# Mutating an antibody Fv against a DUF4468 protein

One lysine on the target pairs with three acidic side chains of the starting antibody at once. It lies beside a helix and a hydrophobic patch on a DUF4468 domain-containing protein from Bacteroidota.

Target sequence: MKTFKSLLFIFFIGLGAAHAQTDKSYFVDLPSANQDAAFDNVLQLLLTSDYFVLSADKDSGLIQCKIVLDDSKVFTKLEVAILEYNLLIRDNSGKGARIYIQANLKQKIRTVKVNNSGVFNDDNGVTKKPKYYDPLIAFLTSKLM

Starting Fv: VH: QVQLQESGPGLVKPSETLSLTCTVSGFSIDRHSWHWVRQAPGKGLEWLGVIEEDGDTDYNTPFTSRLTISVDTSKNQFSLKLSSVTAADTAVYYCAREYQLSLDHWGQGTLVTVSS VL: EIVLTQSPDFQSVTPKEKVTITCRASQSRIAVVHWYQQKPDQSPKLLIKHDSIRHSGIPSRFSGSGSGTDFTLTINSLEAEDAATYYCQQHYFDTLTFGQGTKLEIK

The predicted pose of the binder on its target:
């Protein structure tokens, strides 16, 4: 009985506000904004930032954006990382809005010796590493609260 | 009560490897990111690198060829090795914990002098 | 690389005055800035995180703000114990950098 309740508790709590025990769930709470206002505010913030908006659908509450990390490596391996984010803005049970965040890590490995074809994209899939969430969470928290 | 304590030799000869250990108490080391930062006498703070909770490392660009950061989870410790040191590596070395992008806990620092 | 440039490098100040220290980022891509205080022969101490959030135990005379590439630390009504060197810091994905420091002395 307690194990089931503990697992349910973990699914609804993120790192900034929670004491997660197993799987990490990433989100930002905006207690002073309703879902529609939160969506508009997030979209406007991203449109004026380094996060490139790929799509925005207000009816579903989904915003997709990306950021390119090309300054993280100096040499030995030419590497460009692309983080794509799904942001899902929902009502937080009448307590404002919640932004659920999922990061998909893509990595471009540029090789100059293999067939001279240039860049190979390598999709590493969804990541749970805090370092890919914390900058966006801090940005959203600092600018929208 | 999170505490970090640096330990290691205070004197290292030029061209040798500087080796330090940070002992962490109050938290499990595999739950956070852990940094090394140094400060040459009279100078500012210089970030050296980080080891993340999953063992991945990132090093500041000038140190990528000389720096190794590792973790020993059984001892709740992480370590720094800086090879081929010169007098320019004389500094106070700090270990620190990262939480949500900031360094919220710091060790006391240990002075390492590089001298023949 | 993201460079943080603080201003001023040094300031001699009178107690009870308002002090403002600035930190400018070389690129607009950083998310937030954090501030540290370092007294002589001591480890750095976190003051402000995420531009404006005081760390636990930090007096209310310390405040921070940020806009674009410009970030500020403000000390309202400086006290003698605030004589120290102050650093801004950012951590943007794979890079962490500090500003060069601002030293405050009491007149």
């Amino acid at each position: 009985m307690k194990t089931f309740k503990s697992l349910l508790f973990i699914f609804f709590i993120g790192l900034g506000a929670a004491h997660a025990q197993t799987d990490k769930s990433y989100f930002v709470d905006l207690p002073s904004a309703n879902q529609d206002a939160a969506f508009d505010n997030v979209l406007q913030l991203l449109l004026t930032s380094d996060y490139f908006v790929l799509s925005a659908d207000k009816d579903s509450g989904l915003i997709q954006c990306k950021i390119v990390l090309d300054d993280s490596k100096v040499f030995t391996k030419l590497e460009v990382a692309i983080l794509e984010y799904n942001l899902l803005i929902r009502d937080n049970s009448g307590k404002g809005a919640r932004i659920y965040i999922q990061a998909n890590l893509k990595q471009k490995i540029r090789t100059v010796k293999v067939n001279n074809s240039g860049v190979f994209n390598d999709d590493n899939g969804v990541t749970k590493k805090p370092k890919y969430y914390d900058p966006l969470i801090a940005f959203l928290t600092s600018k929208l609260m | 009560q999170v505490q970090l304590q640096e330990s290691g030799p205070g004197l290292v000869k030029p061209s040798e490897t500087l080796s330090l250990t940070c002992t962490v108490s109050g938290f499990s080391i595999d739950r956070h990111s852990w940094h090394w930062v140094r400060q040459a006498p009279g100078k500012g703070l210089e970030w050296l690198g980080v080891i993340e909770e999953d063992g991945d490392t990132d090093y500041n660009t000038p140190f990528t060829s000389r720096l190794t950061i590792s973790v020993d989870t059984s001892k709740n410790q992480f370590s720094l090795k800086l090879s081929s040191v010169t007098a320019a590596d004389t500094a106070v070395y700090y270990c620190a914990r990262e939480y949500q992008l900031s360094l919220d806990h710091w060790g006391q620092g240990t002075l390492v002098t590089v001298s023949s | 690389e993201i460079v943080l440039t603080q201003s001023p490098d040094f300031q001699s100040v009178t107690p009870k005055e308002k002090v403002t220290i600035t930190c400018r980022a070389s690129q607009s891509r950083i998310a937030v800035v954090h501030w540290y205080q370092q007294k002589p022969d001591q480890s750095p101490k976190l003051l402000i995180k995420h531009d404006s959030i005081r760390h636990s135990g930090i007096p209310s005379r310390f405040s921070g703000s940020g806009s674009g590439t410009d970030f500020t630390l403000t000390i309202n009504s400086l006290e003698a114990e605030d004589a120290a060197t102050y650093y801004c810091q950012q951590h943007y994905f794979d890079t962490l950098t500090f500003g060069q420091g601002t030293k405050l002395e009491i007149k």

All structures and binding effects here are computed by a structure prediction model, with none measured at the bench. H: and L: mark the binder's heavy and light chains, and target residues have no prefix. Numbering is sequential along each chain.

Initially, H:E52, H:D54 and H:D56 surround that lysine, K129, while H:E52, H:D58 and L:D94 pair with K131. H:L101 rests on D134 and P135, and L:F93 covers the hydrophobic patch. Each mutant is built from, and compared with, the best design so far, called the baseline.

## H:S33→D + L:I30→N + L:F93→I

This combination is predicted to be helpful, and it becomes the baseline. L:I30 has no stable partner, whereas the asparagine lies against S49, D50 and F139, a partly polar surface that plausibly suits an amide. The smaller L:I93 keeps L69 and Y132 but gives up I67, L83 and P135. Neither residue at H:33 makes a lasting contact. The Fv shifts, bringing L:Y92 onto P135 and the L:G66 backbone into a hydrogen bond with K143, so no single mutation can claim the gain.

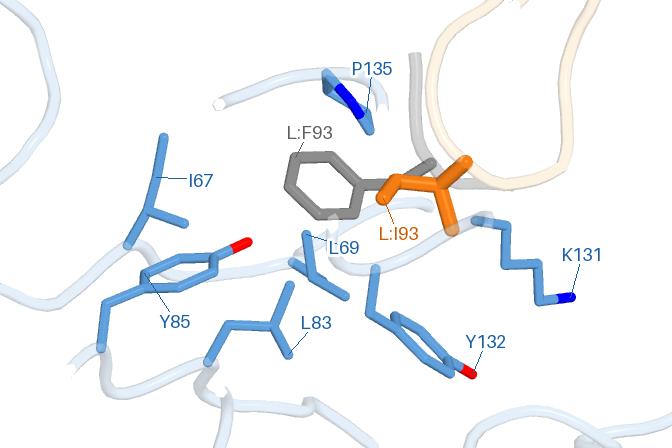
L:F93→I near I67, L69, L83, Y132 and P135, with the old side chain gray, the new one orange and target residues blue. The close-ups each come from a single predicted structure, whose polar contacts are dashed; some don't hold up in repeat predictions, and the text doesn't count them.

## H:L101→F + L:H50→F + L:Y92→M

By the score, this mutant is far inferior. In the baseline, H:L101 touches D134, L:H50 touches A138, and L:Y92 meets L69 and P135. Two phenyl rings might crowd the helix, but the mutant cannot be placed reliably enough to tell.

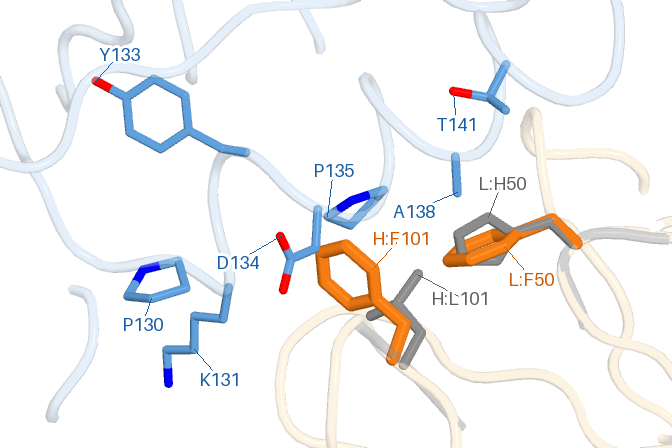
H:L101→F and L:H50→F overlaid on the baseline pose near D134, P135 and A138.

## H:E52→D + L:D94→L

The pair is expected to give a weaker binder. H:D52 retains the salt bridges to K129 and K131, and L:L94 replaces a charge uncomfortably near D71 with packing against L69, K131 and Y132. Locally this looks reasonable. The cost may lie in the accompanying shift, which takes L:N30 off S49 and F139 and breaks the hydrogen bond from L:D51 to S142.

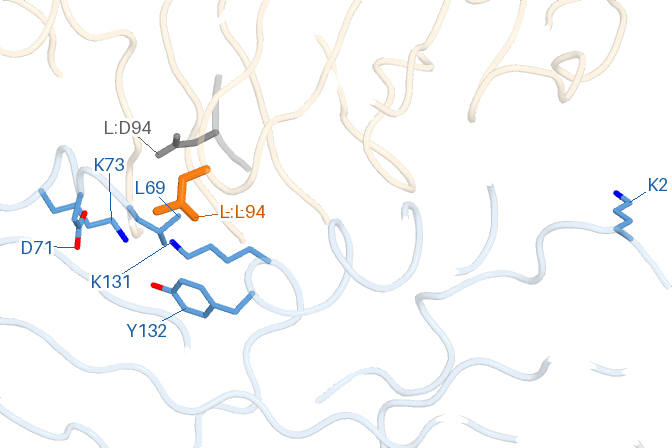
L:D94→L among L69, D71, K131 and Y132.

## H:D54→I + H:T57→R + L:R29→E

These mutations are predicted to be very harmful, and no dependable pose emerges. Isoleucine cannot reproduce the H:D54 salt bridge to K129. L:R29 grazes D50 and D71, which could repel a glutamate, while H:T57 has no regular contact to lose.

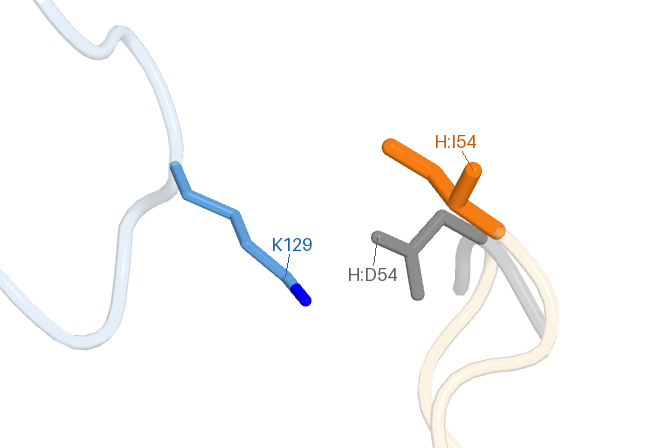
H:D54→I beside K129, superimposed on the baseline pose.

## H:E53→D + H:D58→N + L:N30→I

A much weaker binder is expected, with its placement uncertain. The mutations shorten the acid that pairs with K24, neutralize one that pairs with K131, and remove the amide lying against S49, D50 and F139. The starting design docks with L:I30, so that reversion need not be the whole explanation.

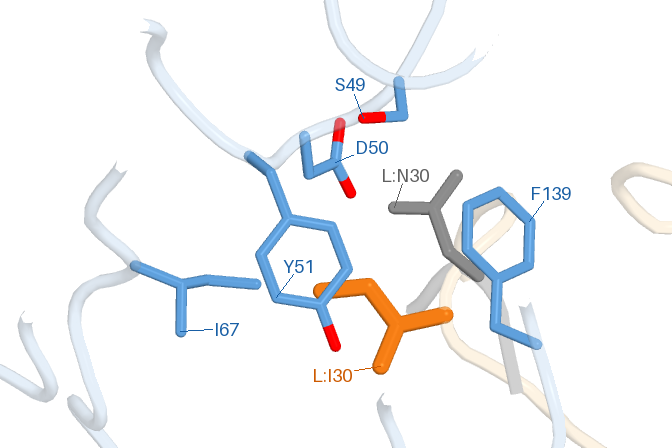
L:N30→I on the baseline pose, near S49, D50 and F139.

## L:S28→Y + L:N30→Y + L:D94→Q

The score rates this mutant as far inferior, and its contacts are unresolved. Glutamine should relieve the repulsion between L:D94 and D71. However, L:S28 skims D50 and L:N30 already lies against it, so two tyrosines may be more than this loop can fit.

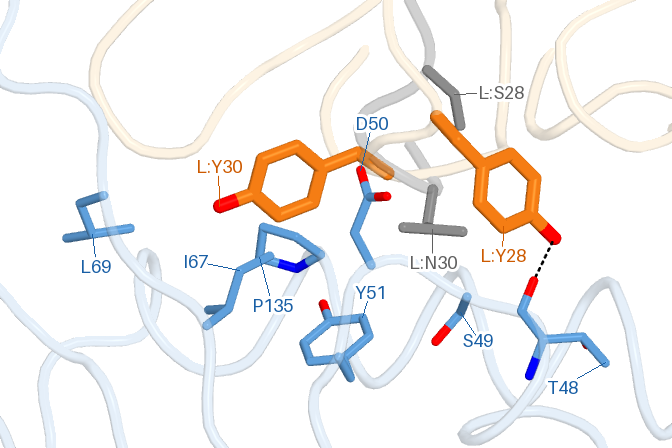
L:N30→Y and L:S28→Y with S49, D50 and Y51.

## H:D58→N + H:L101→G + L:N30→I

This set is predicted to be strongly harmful. It removes the charge facing K131, the leucine touching D134 and the amide beside D50. With no trustworthy pose for the mutant, the cost cannot be divided among them.

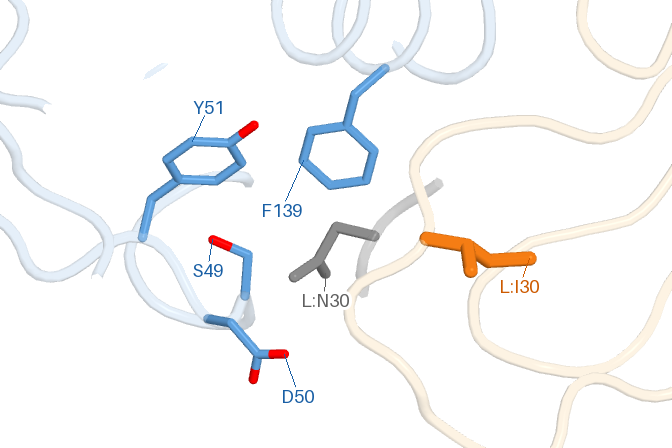
L:N30→I overlaid on the baseline pose beside S49, D50, Y51 and F139.

## H:Y59→K + L:I53→V + L:T95→S

The mutations are predicted to be harmless, but they bring no clear gain and are not kept. H:K59 gains a hydrogen bond to K73 through its backbone, which needs no particular side chain. L:V53 and L:S95 lose only glancing contacts with T141 and D71, respectively. As the pose moves, L:Y92 trades packing on L69 for a hydrogen bond to Y51, and such exchanges may cancel out.

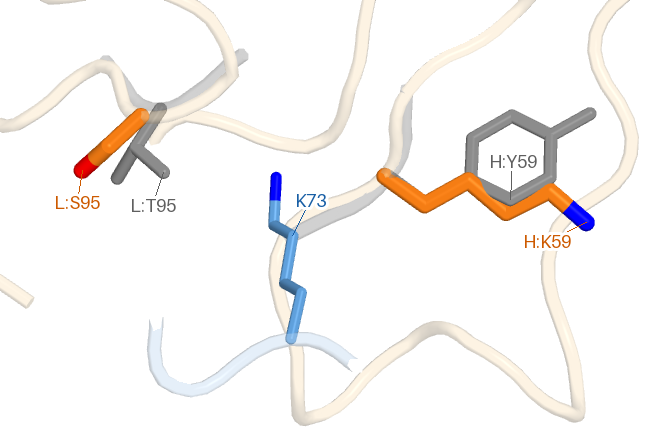
H:Y59→K and L:T95→S with K73, the old binder superimposed on the new pose.

## H:E53→Y + L:T95→S

This mutant is superior by the score, and both mutations enter the baseline. H:Y53 exchanges a salt bridge with K24 for contact with P130, and aromatic rings often sit well against proline. L:S95 drops a faint contact with D71.

The Fv also moves: H:D58 switches from K131 to K73, H:L101 regains P135, and L:R29 gains a backbone hydrogen bond to D50. Since L:T95→S also occurs in the preceding neutral mutant, the tyrosine is the likelier contributor, though it is not tested alone.

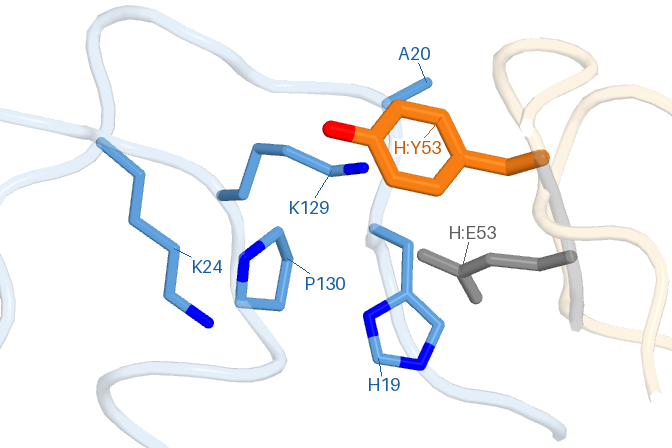
H:E53→Y with K24, K129 and P130.

## L:R29→K + L:H91→F

The result is expected to be a much weaker binder. L:R29 now hydrogen-bonds to the backbone of T48 and S49 and forms a salt bridge with D50. The lysine only brushes D50 and a few other residues, perhaps because it lacks arginine's broad array of donors. L:F91 loses the histidine's marginal contact with P135, and the altered pose puts H:E98 near the like-charged D134.

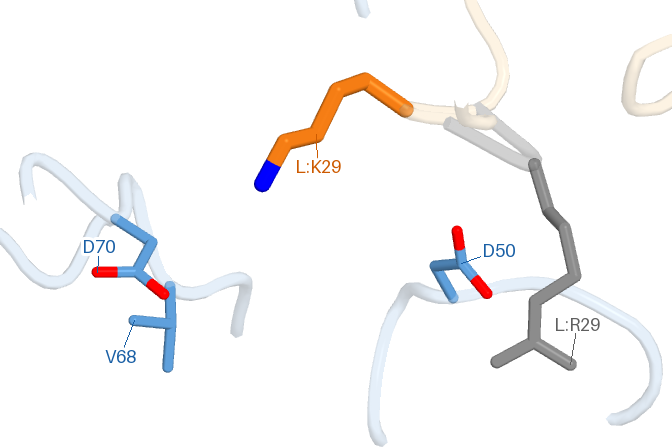
L:R29→K near D50, V68 and D70, with the old binder laid over the new pose.

## H:D56→T + L:S28→L + L:Y92→R

Together these are predicted to be very harmful. H:T56 loses the salt bridge to K129. L:Y92 hydrogen-bonds to Y51 and rests against I67 and P135, whereas arginine merely skims this patch, probably a poor home for a charge. L:L28 stays at the fringe of D50, and hydrogen bonds to S142 disappear as the Fv shifts.

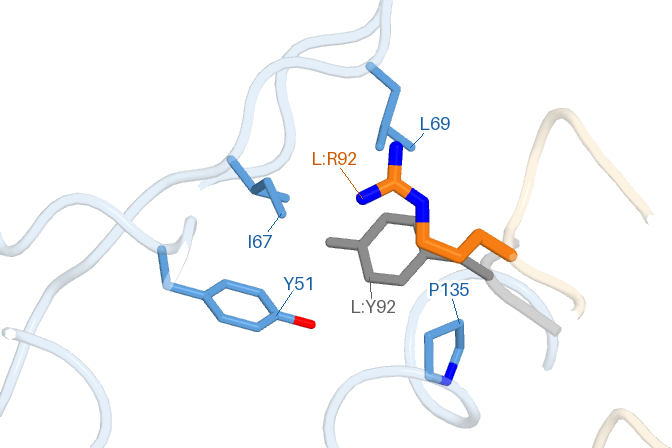
L:Y92→R beside Y51, I67, L69 and P135.

## H:R31→E + L:R29→K + L:Y92→W

By the score this mutant is about level with the baseline, which stays. L:K29 keeps its packing on S49 and its backbone bond to D50, but loses the salt bridge and the other hydrogen bonds. L:W92 spreads over Y51, I67, L69 and P135, which may compensate. H:E31 gives up only slight contact with H19 and A20 of the target.

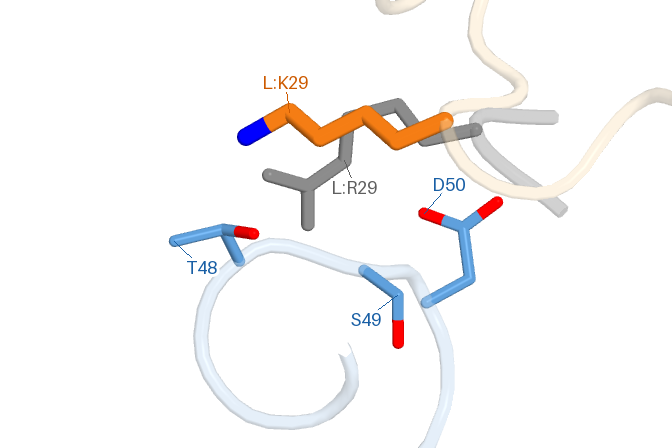
L:R29→K next to T48, S49 and D50.

## H:L101→G + L:R29→K + L:R54→L

Binding is expected to be far weaker. Glycine has no side chain to cover D134 and P135, and L:K29 holds only the backbone bond to D50. L:54 is out of steady contact either way. In the shifted pose, L:Y92 leaves I67 and loses its bond to Y51, while H:E98 approaches D134, so several losses probably add up.

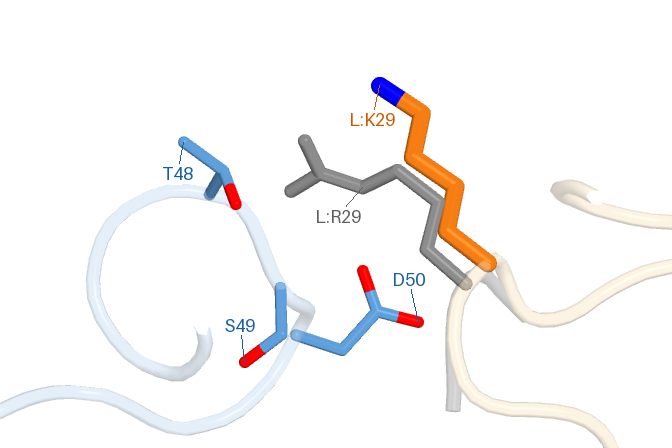
L:R29→K with target residues T48, S49 and D50.

## H:Y53→P + H:Y99→G + L:I93→F

This mutant scores as inferior. H:P53 loses P130 and H:G99 loses G16. The restored L:F93 reaches I67, L69, L83 and P135, but L:Y92 loses I67 and its bond to Y51. The adjacent rings may compete for one patch, so broader contact by one residue need not help the whole.

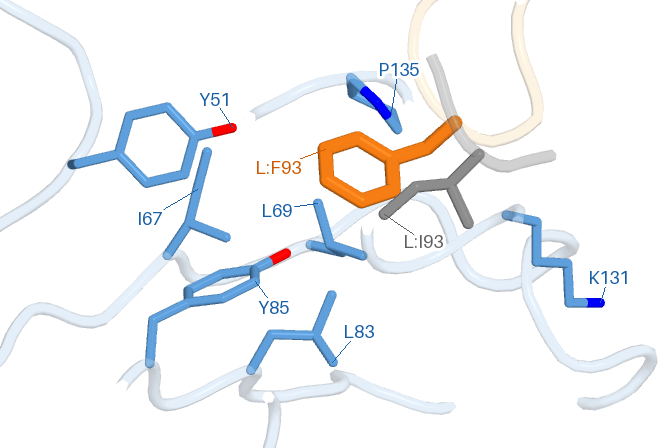
L:I93→F among Y51, I67, L69, L83 and P135.

## H:R97→I + H:L101→V + L:A31→E

The prediction is that this set is severely harmful, and the contacts do little to explain why. H:V101 still meets D134 and P135, L:E31 remains peripheral, and the shift costs L:Y92 its contact with I67. H:R97 has no steady target partner, but it could help shape its own loop.

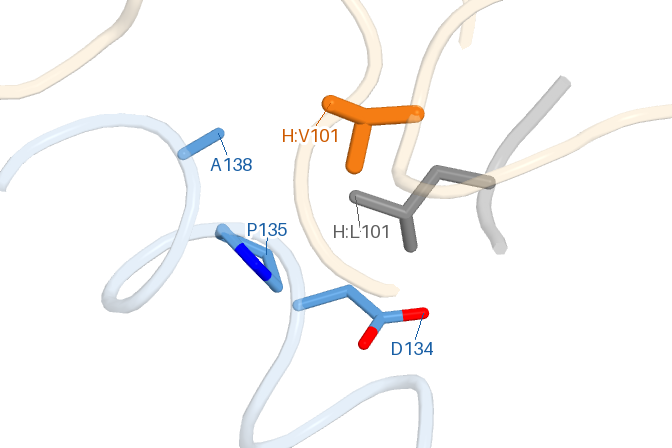
H:L101→V against D134, P135 and A138.

## H:H32→R + H:Y53→H + H:D56→W

This mutant is far inferior by the score and has no credible pose. It replaces the tyrosine on P130 and puts a bulky ring where an acid pairs with K129. H:H32 makes no stable contact, though adding positive charge opposite a lysine-rich surface may also hurt.

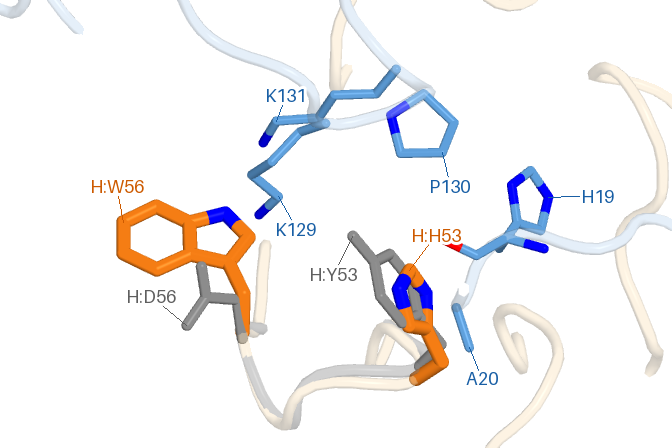
H:Y53→H and H:D56→W placed on the baseline pose near K129, P130 and K131.

## H:E52→W + L:S28→K + L:N30→M

A weaker binder is expected here. H:W52 still leans on K131 but cannot form the salt bridges to it and K129. L:M30 loses the asparagine's contacts with D50, Y51 and F139. L:K28 adds a backbone hydrogen bond to D50, apparently too little to offset these losses.

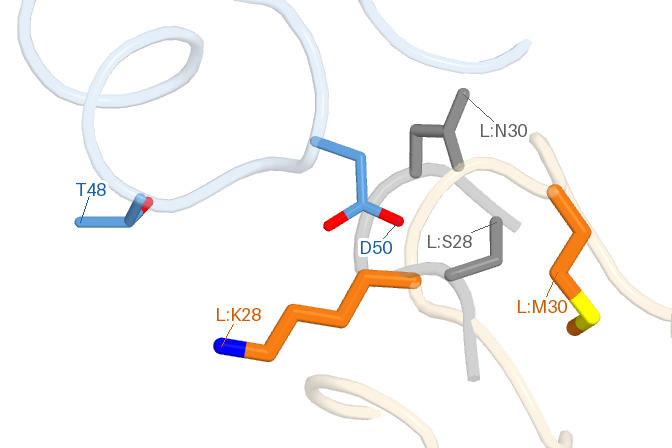
L:N30→M and L:S28→K near T48 and D50, with the old binder overlaid on the new pose.

## The final design and what the target wants

The best design carries H:S33→D + H:E53→Y + L:I30→N + L:F93→I + L:T95→S. It is far superior to the start by the score, and its interface is predicted with confidence.

Final Fv: VH: QVQLQESGPGLVKPSETLSLTCTVSGFSIDRHDWHWVRQAPGKGLEWLGVIEYDGDTDYNTPFTSRLTISVDTSKNQFSLKLSSVTAADTAVYYCAREYQLSLDHWGQGTLVTVSS VL: EIVLTQSPDFQSVTPKEKVTITCRASQSRNAVVHWYQQKPDQSPKLLIKHDSIRHSGIPSRFSGSGSGTDFTLTINSLEAEDAATYYCQQHYIDSLTFGQGTKLEIK

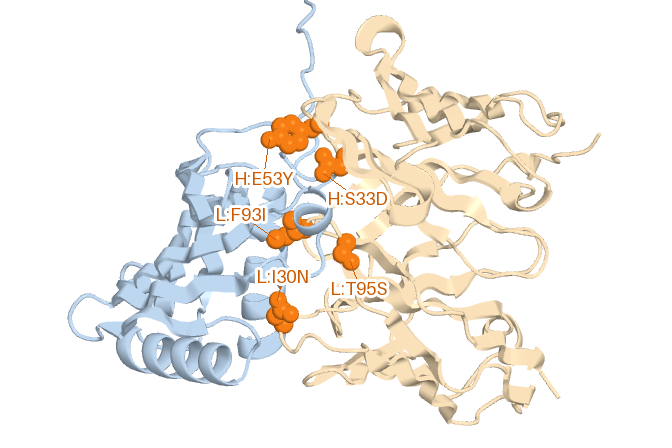
The whole final complex, with the target pale blue, the binder pale orange and side chains that differ from the start as orange spheres.

Because mutations always come in groups, preferences at single positions are inferences. The predictions favor acids facing the target's lysines: H:E52, H:D54 and H:D56 at K129, H:E52 and L:D94 at K131, H:D58 at K73, and L:D51 at K143.

On the nonpolar surfaces, they favor tyrosine at H:53 against P130, leucine at H:101 over P135 and neighboring D134, and isoleucine at L:93 against L69 and Y132. L:92 appears to need an aromatic ring, either tyrosine or possibly tryptophan. Around S49 and D50, they favor arginine at L:29 and a compact asparagine at L:30. Lysine at L:29 breaks even only in the mutant that also carries L:W92.

The predictions argue against removing the acids around K129, placing a charge at L:92 or an acid at L:29, making L:30 bulky or hydrophobic, and changing the size of H:L101.